A binder for this site on the YokE-like PH domain-containing protein from Brevibacterium must satisfy two kinds of chemistry at once. The target's loops present tryptophan, phenylalanine and methionine side chains, while its strands bring lysines and arginines, so the binder has to bury nonpolar surface without stranding charge. Every structure and binding outcome described here is computed by prediction, and none is measured.

The target sequence is: MRDSTEPASTLLAALSRQREKPAPLSAFKVVIDRFLDKDEVVHLALEGNGWTWVDPLILATDRRVLLLRRGVFGFWSRLDEIAAGDVSGASLKVNMFFGKVIVSSRDGRRIRMGYDAEKHARAFVDSLNRMVSGHDR

The starting design, a 92-residue minibinder, is: SDEDNGGVSDATMEQAADDLEDIAEDRTNPLGELLSLAEKYAAVMNRRGERELRRVIRRARGIRDPRRADRQFKRDLRGLIRRVRRRLRRRR

Co-folded model of the target and the binder:
Amino acid sequence: MRDSTEPASTLLAALSRQREKPAPLSAFKVVIDRFLDKDEVVHLALEGNGWTWVDPLILATDRRVLLLRRGVFGFWSRLDEIAAGDVSGASLKVNMFFGKVIVSSRDGRRIRMGYDAEKHARAFVDSLNRMVSGHDR
Amino acid sequence: SDEDNGGVSDATMEQAADDLEDIAEDRTNPLGELLSLAEKYAAVMNRRGERELRRVIRRARGIRDPRRADRQFKRDLRGLIRRVRRRLRRRR
């Protein structure tokens, strides 16, 4: 029986909210084991537009926003991160041929990721902004 | 005055410049995908913008080191974006 607060539970729950089927542990075990701290809580996850052979992933946790990418051989890498206390907000940008989620830091850094479904990207942005508004001020 | 050759509006050129800026800041996609996306923008830009963007793309494709190609592409792309925006301001 799994602890409801463990990273595997919270990551998979966040991913599964945007999927028809539950997110498989086997596909995300590396993220849990190598990129999340033992007691880190994942609040939000957004899978990006997996152009051909790469799968970007953005996570909002109790500690940070992480941008990860799974490459062609299944290896995950961390591309960027913003500490939770430094996040100033998120937005959507719709371009001619793609759309992006943008997460901004108070120091001017921005994490950008192409999204697949605008509905899921909108939900991620709205939820993240609510969390920031609850802390800001 | 508006665009001249090809019938591409200033609004389309402004949107293309904004979108290309997002390509210049993209860290998630491999360079090959960014180049393919940039070619789509070249096809919708006015004649001068198209020529400049295709030159940027060709230069990046000629660099063997992928990291150096990526940095050069994005540097050249930012320069192109600035020139497009300057031309749009002058046209009013």

Each round edits the binder and compares the result with the incumbent, the best design so far.

The first round makes D18K in helix 1, where the backbone of D18 hydrogen-bonds to the target's K93. The predicted result is much poorer binding. The variant has no reliable placement on the target. A backbone bond need not depend on the side chain, so repulsion between the new lysine and K93 is a plausible cause.

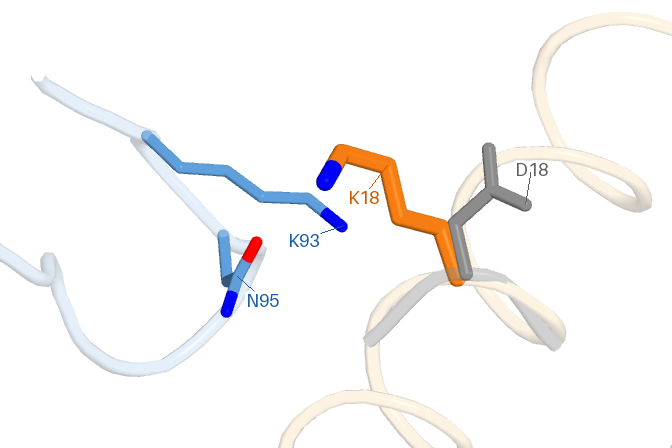
D18K laid onto the earlier design's pose, with the old side chain in gray, the new one in orange and target residues K93 and N95 in blue. These views use one predicted model apiece and draw its polar contacts as dashes; the text counts only contacts that most of the models share.

Round two combines D18E+L37F. D18 has its backbone bond to K93, and L37, in helix 2, rests against the target's W51 and F98. Predicted affinity worsens sharply. Again no dependable pose emerges. The longer acid may fit badly, or phenylalanine may crowd the target's rings, but the two effects cannot be separated.

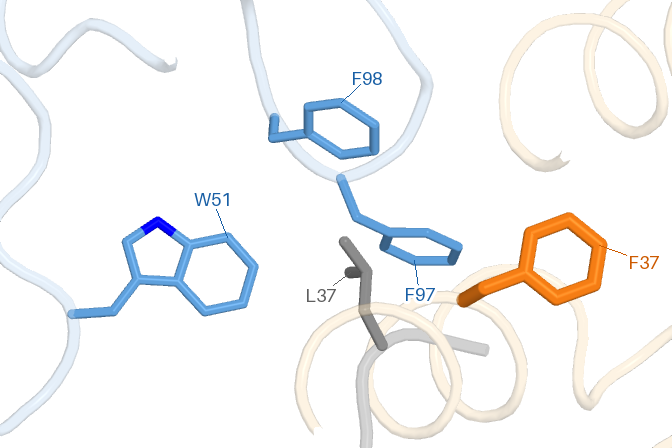
L37F laid onto the earlier design's pose, with target residues W51, F97 and F98.

Round three tries D18Y at the same aspartate beside K93. With this edit applied, binding is presumably reduced. The model cannot place the variant with confidence. Every replacement so far is larger than aspartate, and two remove its charge, suggesting that a compact acid suits this spot.

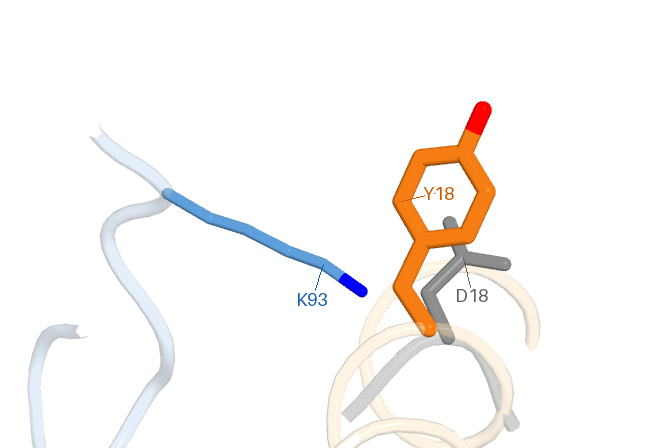
D18Y near target residue K93.

Round four makes D19K+Y41M. D19, in helix 1, touches the target's N95 and hydrogen-bonds to the backbone of M96, while Y41, in helix 2, lies against M96, F97 and F98. The computed strength of binding shrinks greatly. No convincing complex forms. Lysine cannot accept a hydrogen bond as aspartate does, and methionine lacks tyrosine's ring and hydroxyl, so either edit could be responsible.

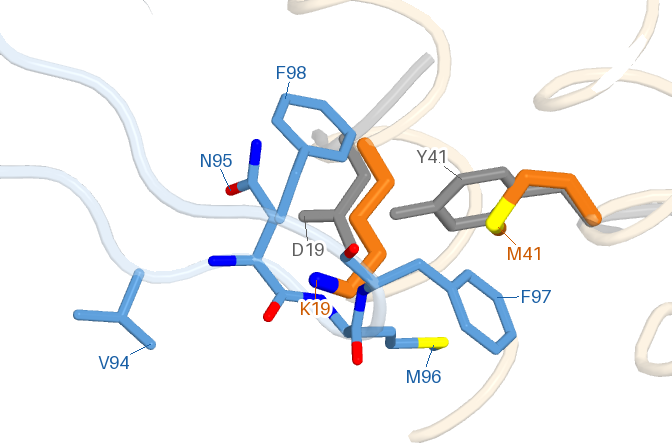
D19K+Y41M laid onto the earlier design's pose, with target residues V94, N95, M96, F97 and F98.

Round five introduces E33Y in helix 2, where the glutamate leans on the target's W51. Against the incumbent, the variant is predicted to be the stronger binder. Y33 keeps the W51 contact and also touches and hydrogen-bonds to N49. Elsewhere, the binder's Y41 gains a bond to the F97 backbone and its T28 leaves the target's P56. An aromatic ring is probably a better partner for tryptophan than a charged carboxylate. E33Y is carried forward.

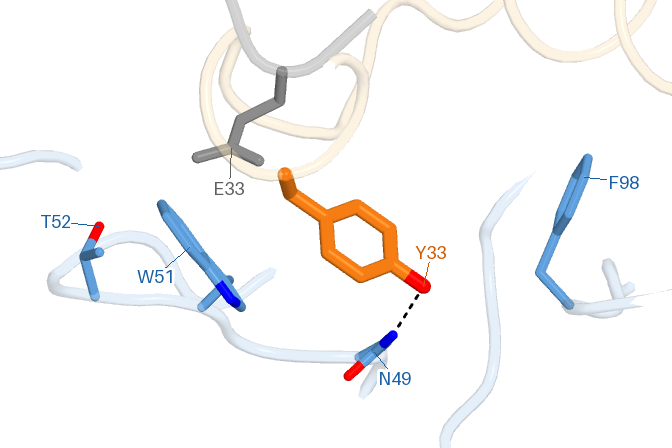
E33Y with target residues N49, W51, T52 and F98.

Round six makes D19N, changing the aspartate that touches N95 and bonds to the M96 backbone. The prediction is far poorer binding. The pose becomes uncertain. Since asparagine has nearly the same shape, the likely loss is the negative charge, which makes aspartate a strong hydrogen-bond acceptor and complements the target's nearby lysines.

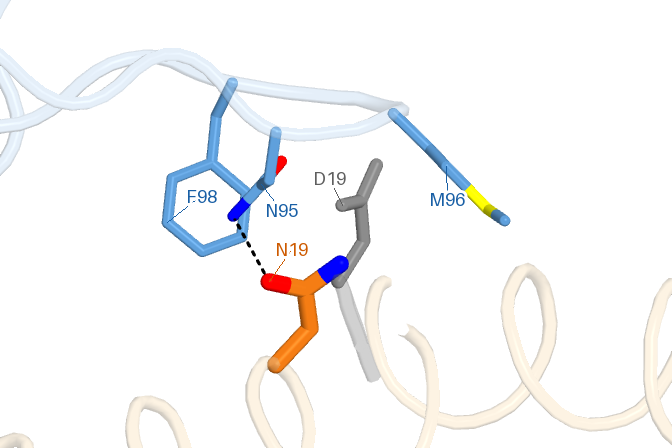
D19N with target residues N95, M96 and F98.

Round seven turns to V44I in helix 2, where valine contacts the target's F97. Modelled affinity is roughly maintained. Isoleucine reaches M96 as well, but the binder's Y41 loses its bond to the F97 backbone, and the two changes may cancel. The incumbent stands.

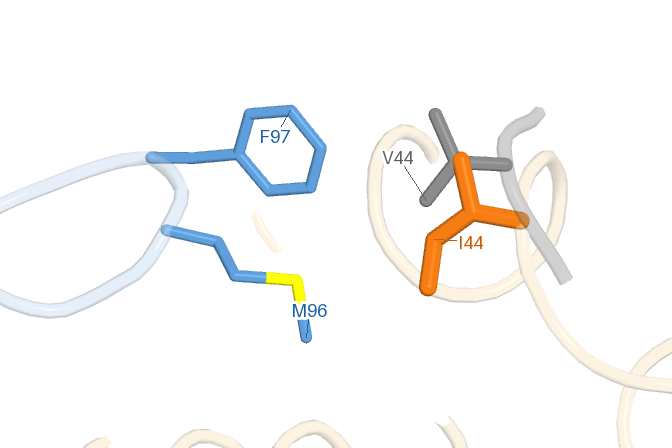
V44I with target residues M96 and F97.

Round eight pairs D19E+Y41A. D19 meets N95 and the M96 backbone, and Y41 now lies along M96, F97 and F98, hydrogen-bonding to the backbone of the first two. With both edits applied, binding is expected to be severely reduced. There is no trustworthy pose. Alanine removes a ring and a hydroxyl whereas glutamate keeps the charge, so Y41A is the likelier cause, though this round cannot show it.

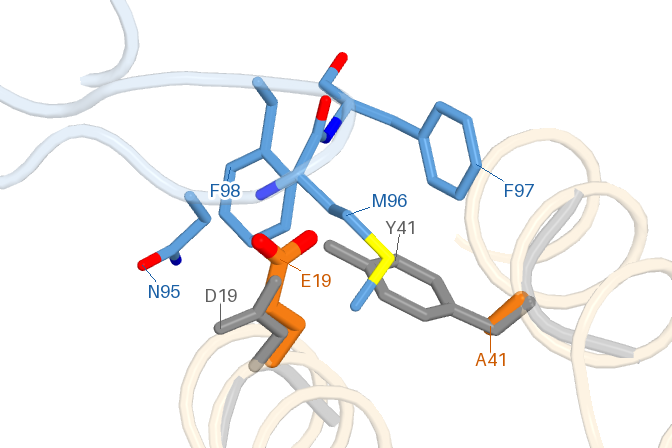
D19E+Y41A laid onto the earlier design's pose, with target residues N95, M96, F97 and F98.

Round nine makes N29S in the loop between helices 1 and 2, where the asparagine only grazes the target's N49. The predicted strength of binding grows. Serine makes no consistent contact in this model, but the binder's T28 regains P56 and its L37 reaches F97. The smaller residue may let the loop settle more closely. N29S joins E33Y in the incumbent.

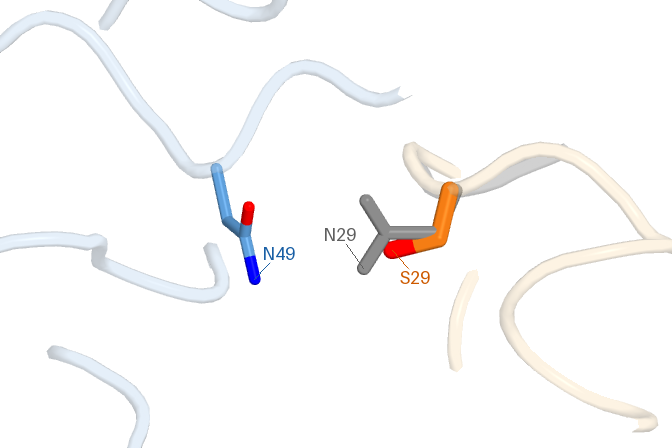
N29S near target residue N49.

Round ten tests Y41Q, replacing the tyrosine that covers the target's M96, F97 and F98 and bonds to that loop's backbone. Relative to the incumbent, the variant is predicted to be much the weaker binder. It finds no secure pose. Glutamine can hydrogen-bond but offers little nonpolar surface. Together with the methionine and alanine variants, this single edit suggests that the loop needs tyrosine's combination of ring and hydroxyl.

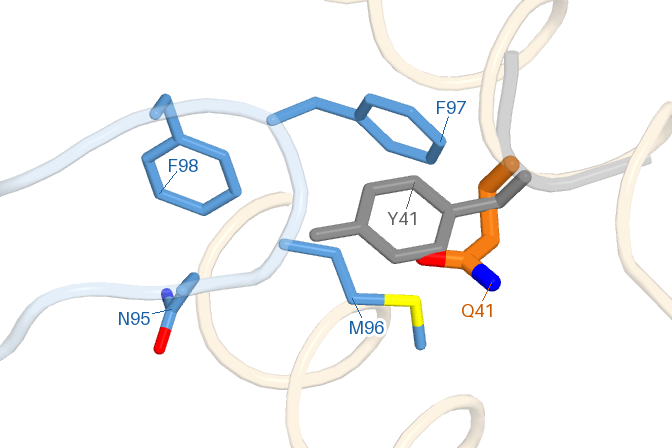
Y41Q laid onto the earlier design's pose, with target residues N95, M96, F97 and F98.

Round eleven makes I23V in helix 1, where isoleucine sits against the target's F98. On balance, predicted binding is unaffected. Valine still reaches F98, although the binder's P30 loses touch with W51. A shorter branched side chain apparently suffices, but the edit is not kept.

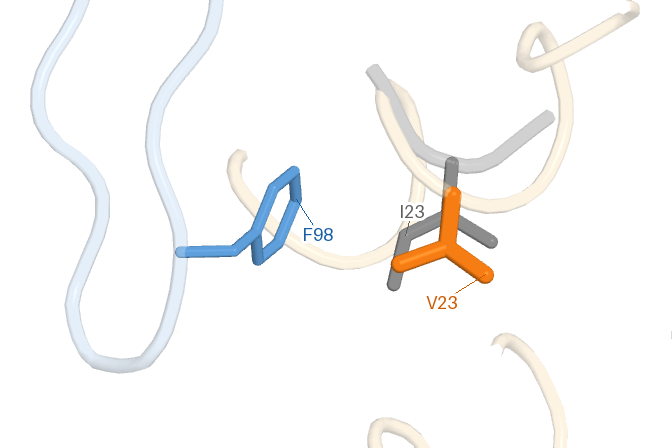
I23V with target residue F98.

Round twelve returns to D19N, now alongside S29, with the aspartate still engaging N95 and the M96 backbone. Computed affinity worsens greatly. As before, no reliable pose is found, which strengthens the inference that the charge matters.

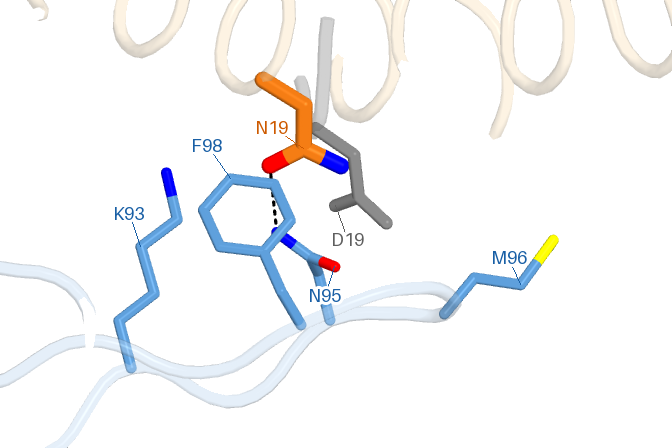
D19N with target residues K93, N95, M96 and F98.

Round thirteen makes P30D in the binder's loop, where proline rests on the target's W51 and V54. With this edit applied, binding is predicted to be enhanced. In this model the aspartate merely brushes those residues, and the binder's D22 stops packing against K93, so the contacts do not explain the gain. Releasing proline's backbone constraint may help. P30D is carried forward.

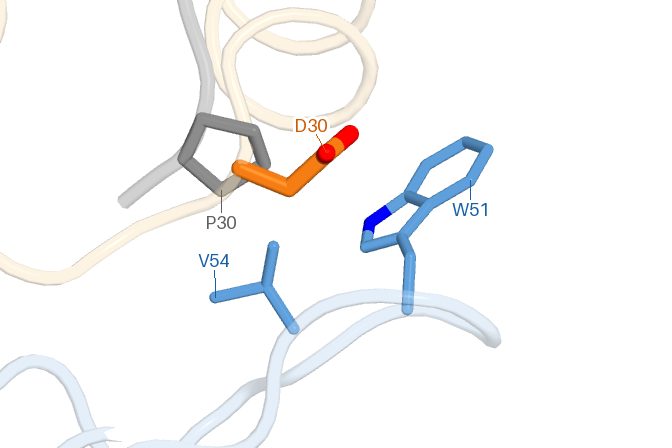
P30D with target residues W51 and V54.

Round fourteen makes D10S at a helix 1 position that has no lasting contact with the target. The modelled strength of binding persists at about the same level. Serine is equally uninvolved, as expected away from the interface, and the incumbent is unchanged.

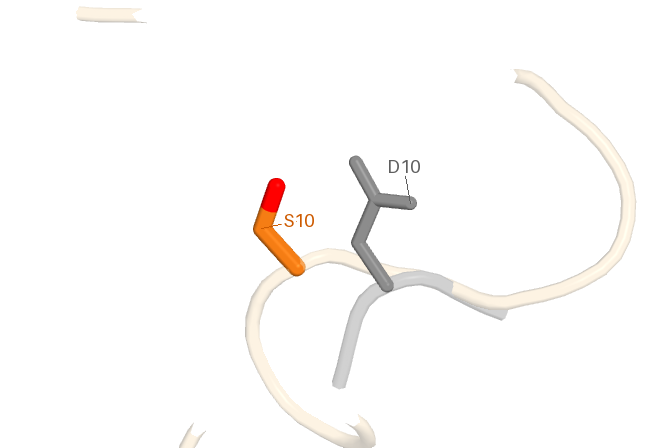
D10S, with no target residue close enough to be drawn.

Round fifteen combines L37A+L80A. L37 contacts the target's F97 and F98, whereas the binder's L80, in helix 4, makes no regular contact. Compared with the incumbent, this variant is predicted to bind more strongly. A37 scarcely reaches F97, and A80 stays clear of the target. The binder's D22, D26 and T28 gain packing on K93, F98 and M113 respectively, while its Y41 leaves F98 and its R27 loses a salt bridge to the target's D80. Removing bulk may let the binder reseat itself, but neither edit can be credited alone. Both are kept.

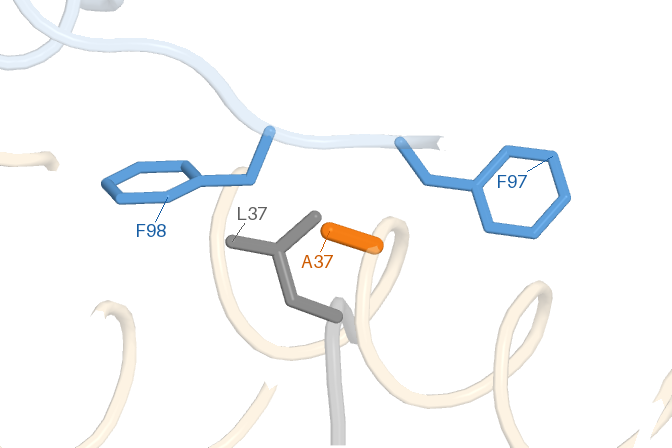
L37A with target residues F97 and F98.

Round sixteen makes D19E by itself, lengthening the acid that touches N95 and bonds to the M96 backbone. The predicted outcome is essentially unchanged binding. Glutamate preserves both interactions and also packs against M96. The binder's D30 gains a backbone-to-backbone bond with N49, while its Y41 loses the bond to M96. Charge thus seems to matter more than length at position 19, which points to Y41A in round eight, although the background has since changed. D19 stays.

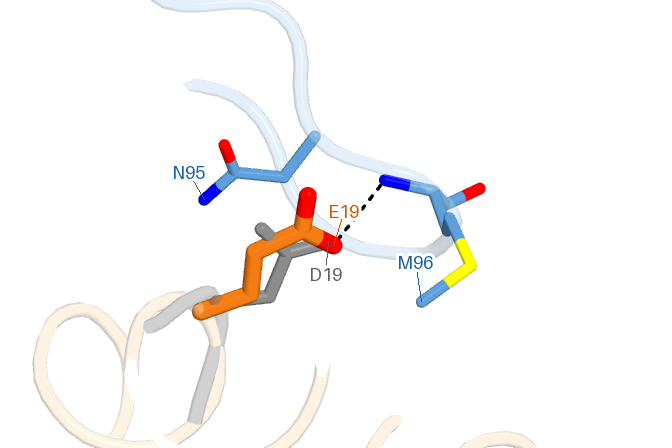
D19E with target residues N95 and M96.

Round seventeen makes Y33M, where tyrosine lies against the target's N49 and W51. Predicted affinity worsens markedly. Methionine keeps only W51. The binder's D26 and T28 lose F98 and M113, and among other rearrangements the salt bridge to the target's K100 passes from D22 to D26. A flexible nonpolar chain seems unable to stand in for the ring.

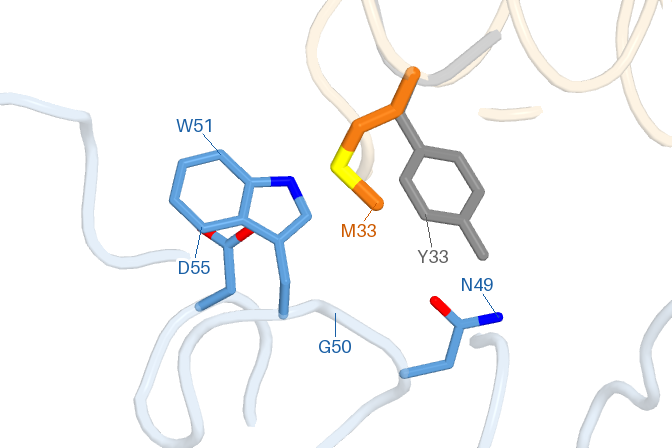
Y33M with target residues N49, G50, W51 and D55, the old binder laid onto the new pose.

Round eighteen makes Y33S at the same tyrosine spanning N49 and W51. With serine in place, binding is expected to be greatly reduced. The pose shifts, and S33 touches W51 and T52. The binder's E25 and R27 form salt bridges to the target's R112 and D80, but D26 loses F98, and T28 loses M113 and its bond to the G114 backbone. Since glutamate, methionine and serine all trail tyrosine, its broad ring probably helps hold the binder in position.

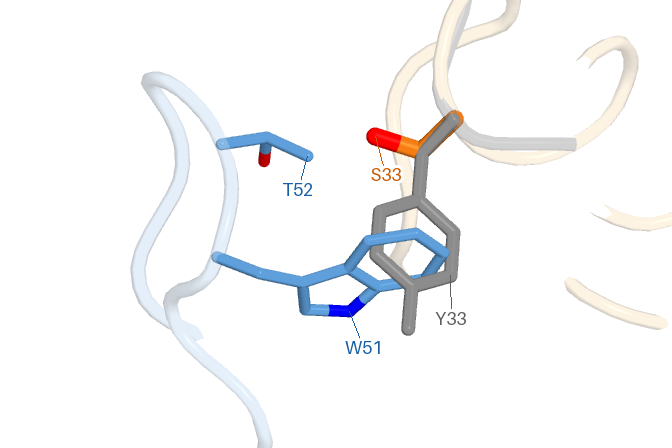
Y33S with target residues W51 and T52, the old binder laid onto the new pose.

The best design overall carries N29S+P30D+E33Y+L37A+L80A. It is predicted to bind far better than the starting design, with a confidently modelled interface.

Its sequence is: SDEDNGGVSDATMEQAADDLEDIAEDRTSDLGYLLSAAEKYAAVMNRRGERELRRVIRRARGIRDPRRADRQFKRDLRGAIRRVRRRLRRRR

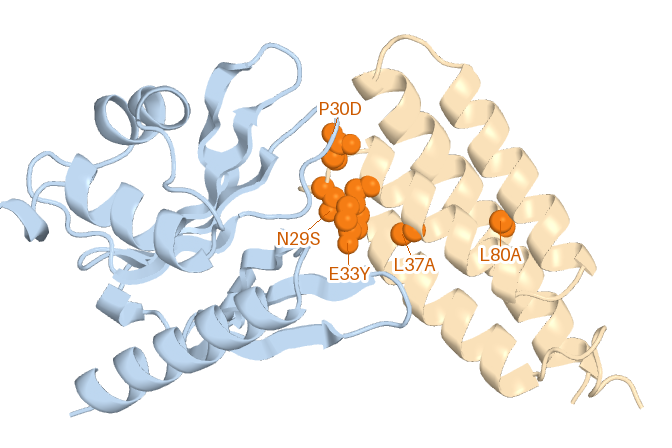
The final complex, with the target in pale blue, the binder in pale orange and the side chains that differ from the start as orange spheres.

In the model of this finished complex, the binder's loop is more engaged than it appeared when its edits were introduced. S29 hydrogen-bonds to the target's N49, and D30 lies along G50 to W53, bonding to the backbone of T52, W53 and V54. Proline cannot offer such side-chain bonds, which may account for the benefit of P30D.

The predictions favor a binder that holds both of the target's aromatic loops. At the loop from N95 to F98, they favor tyrosine at binder position 41 and an acid of either length at 19, supported by branched nonpolar residues at 23 and 44. At the loop around W51, they favor tyrosine at 33, with serine at 29 and aspartate at 30. Aspartate is preferred at 18, and alanines at 37 and 80 are favored as a pair. The binder's D22, which forms salt bridges to K93 and K100, and its T28, which meets P56, R69, M113 and G114, also carry the modelled interface, though neither is varied. The changes to avoid are lysine or tyrosine at 18, loss of the negative charge at 19, and non-aromatic replacements for the tyrosines at 33 and 41.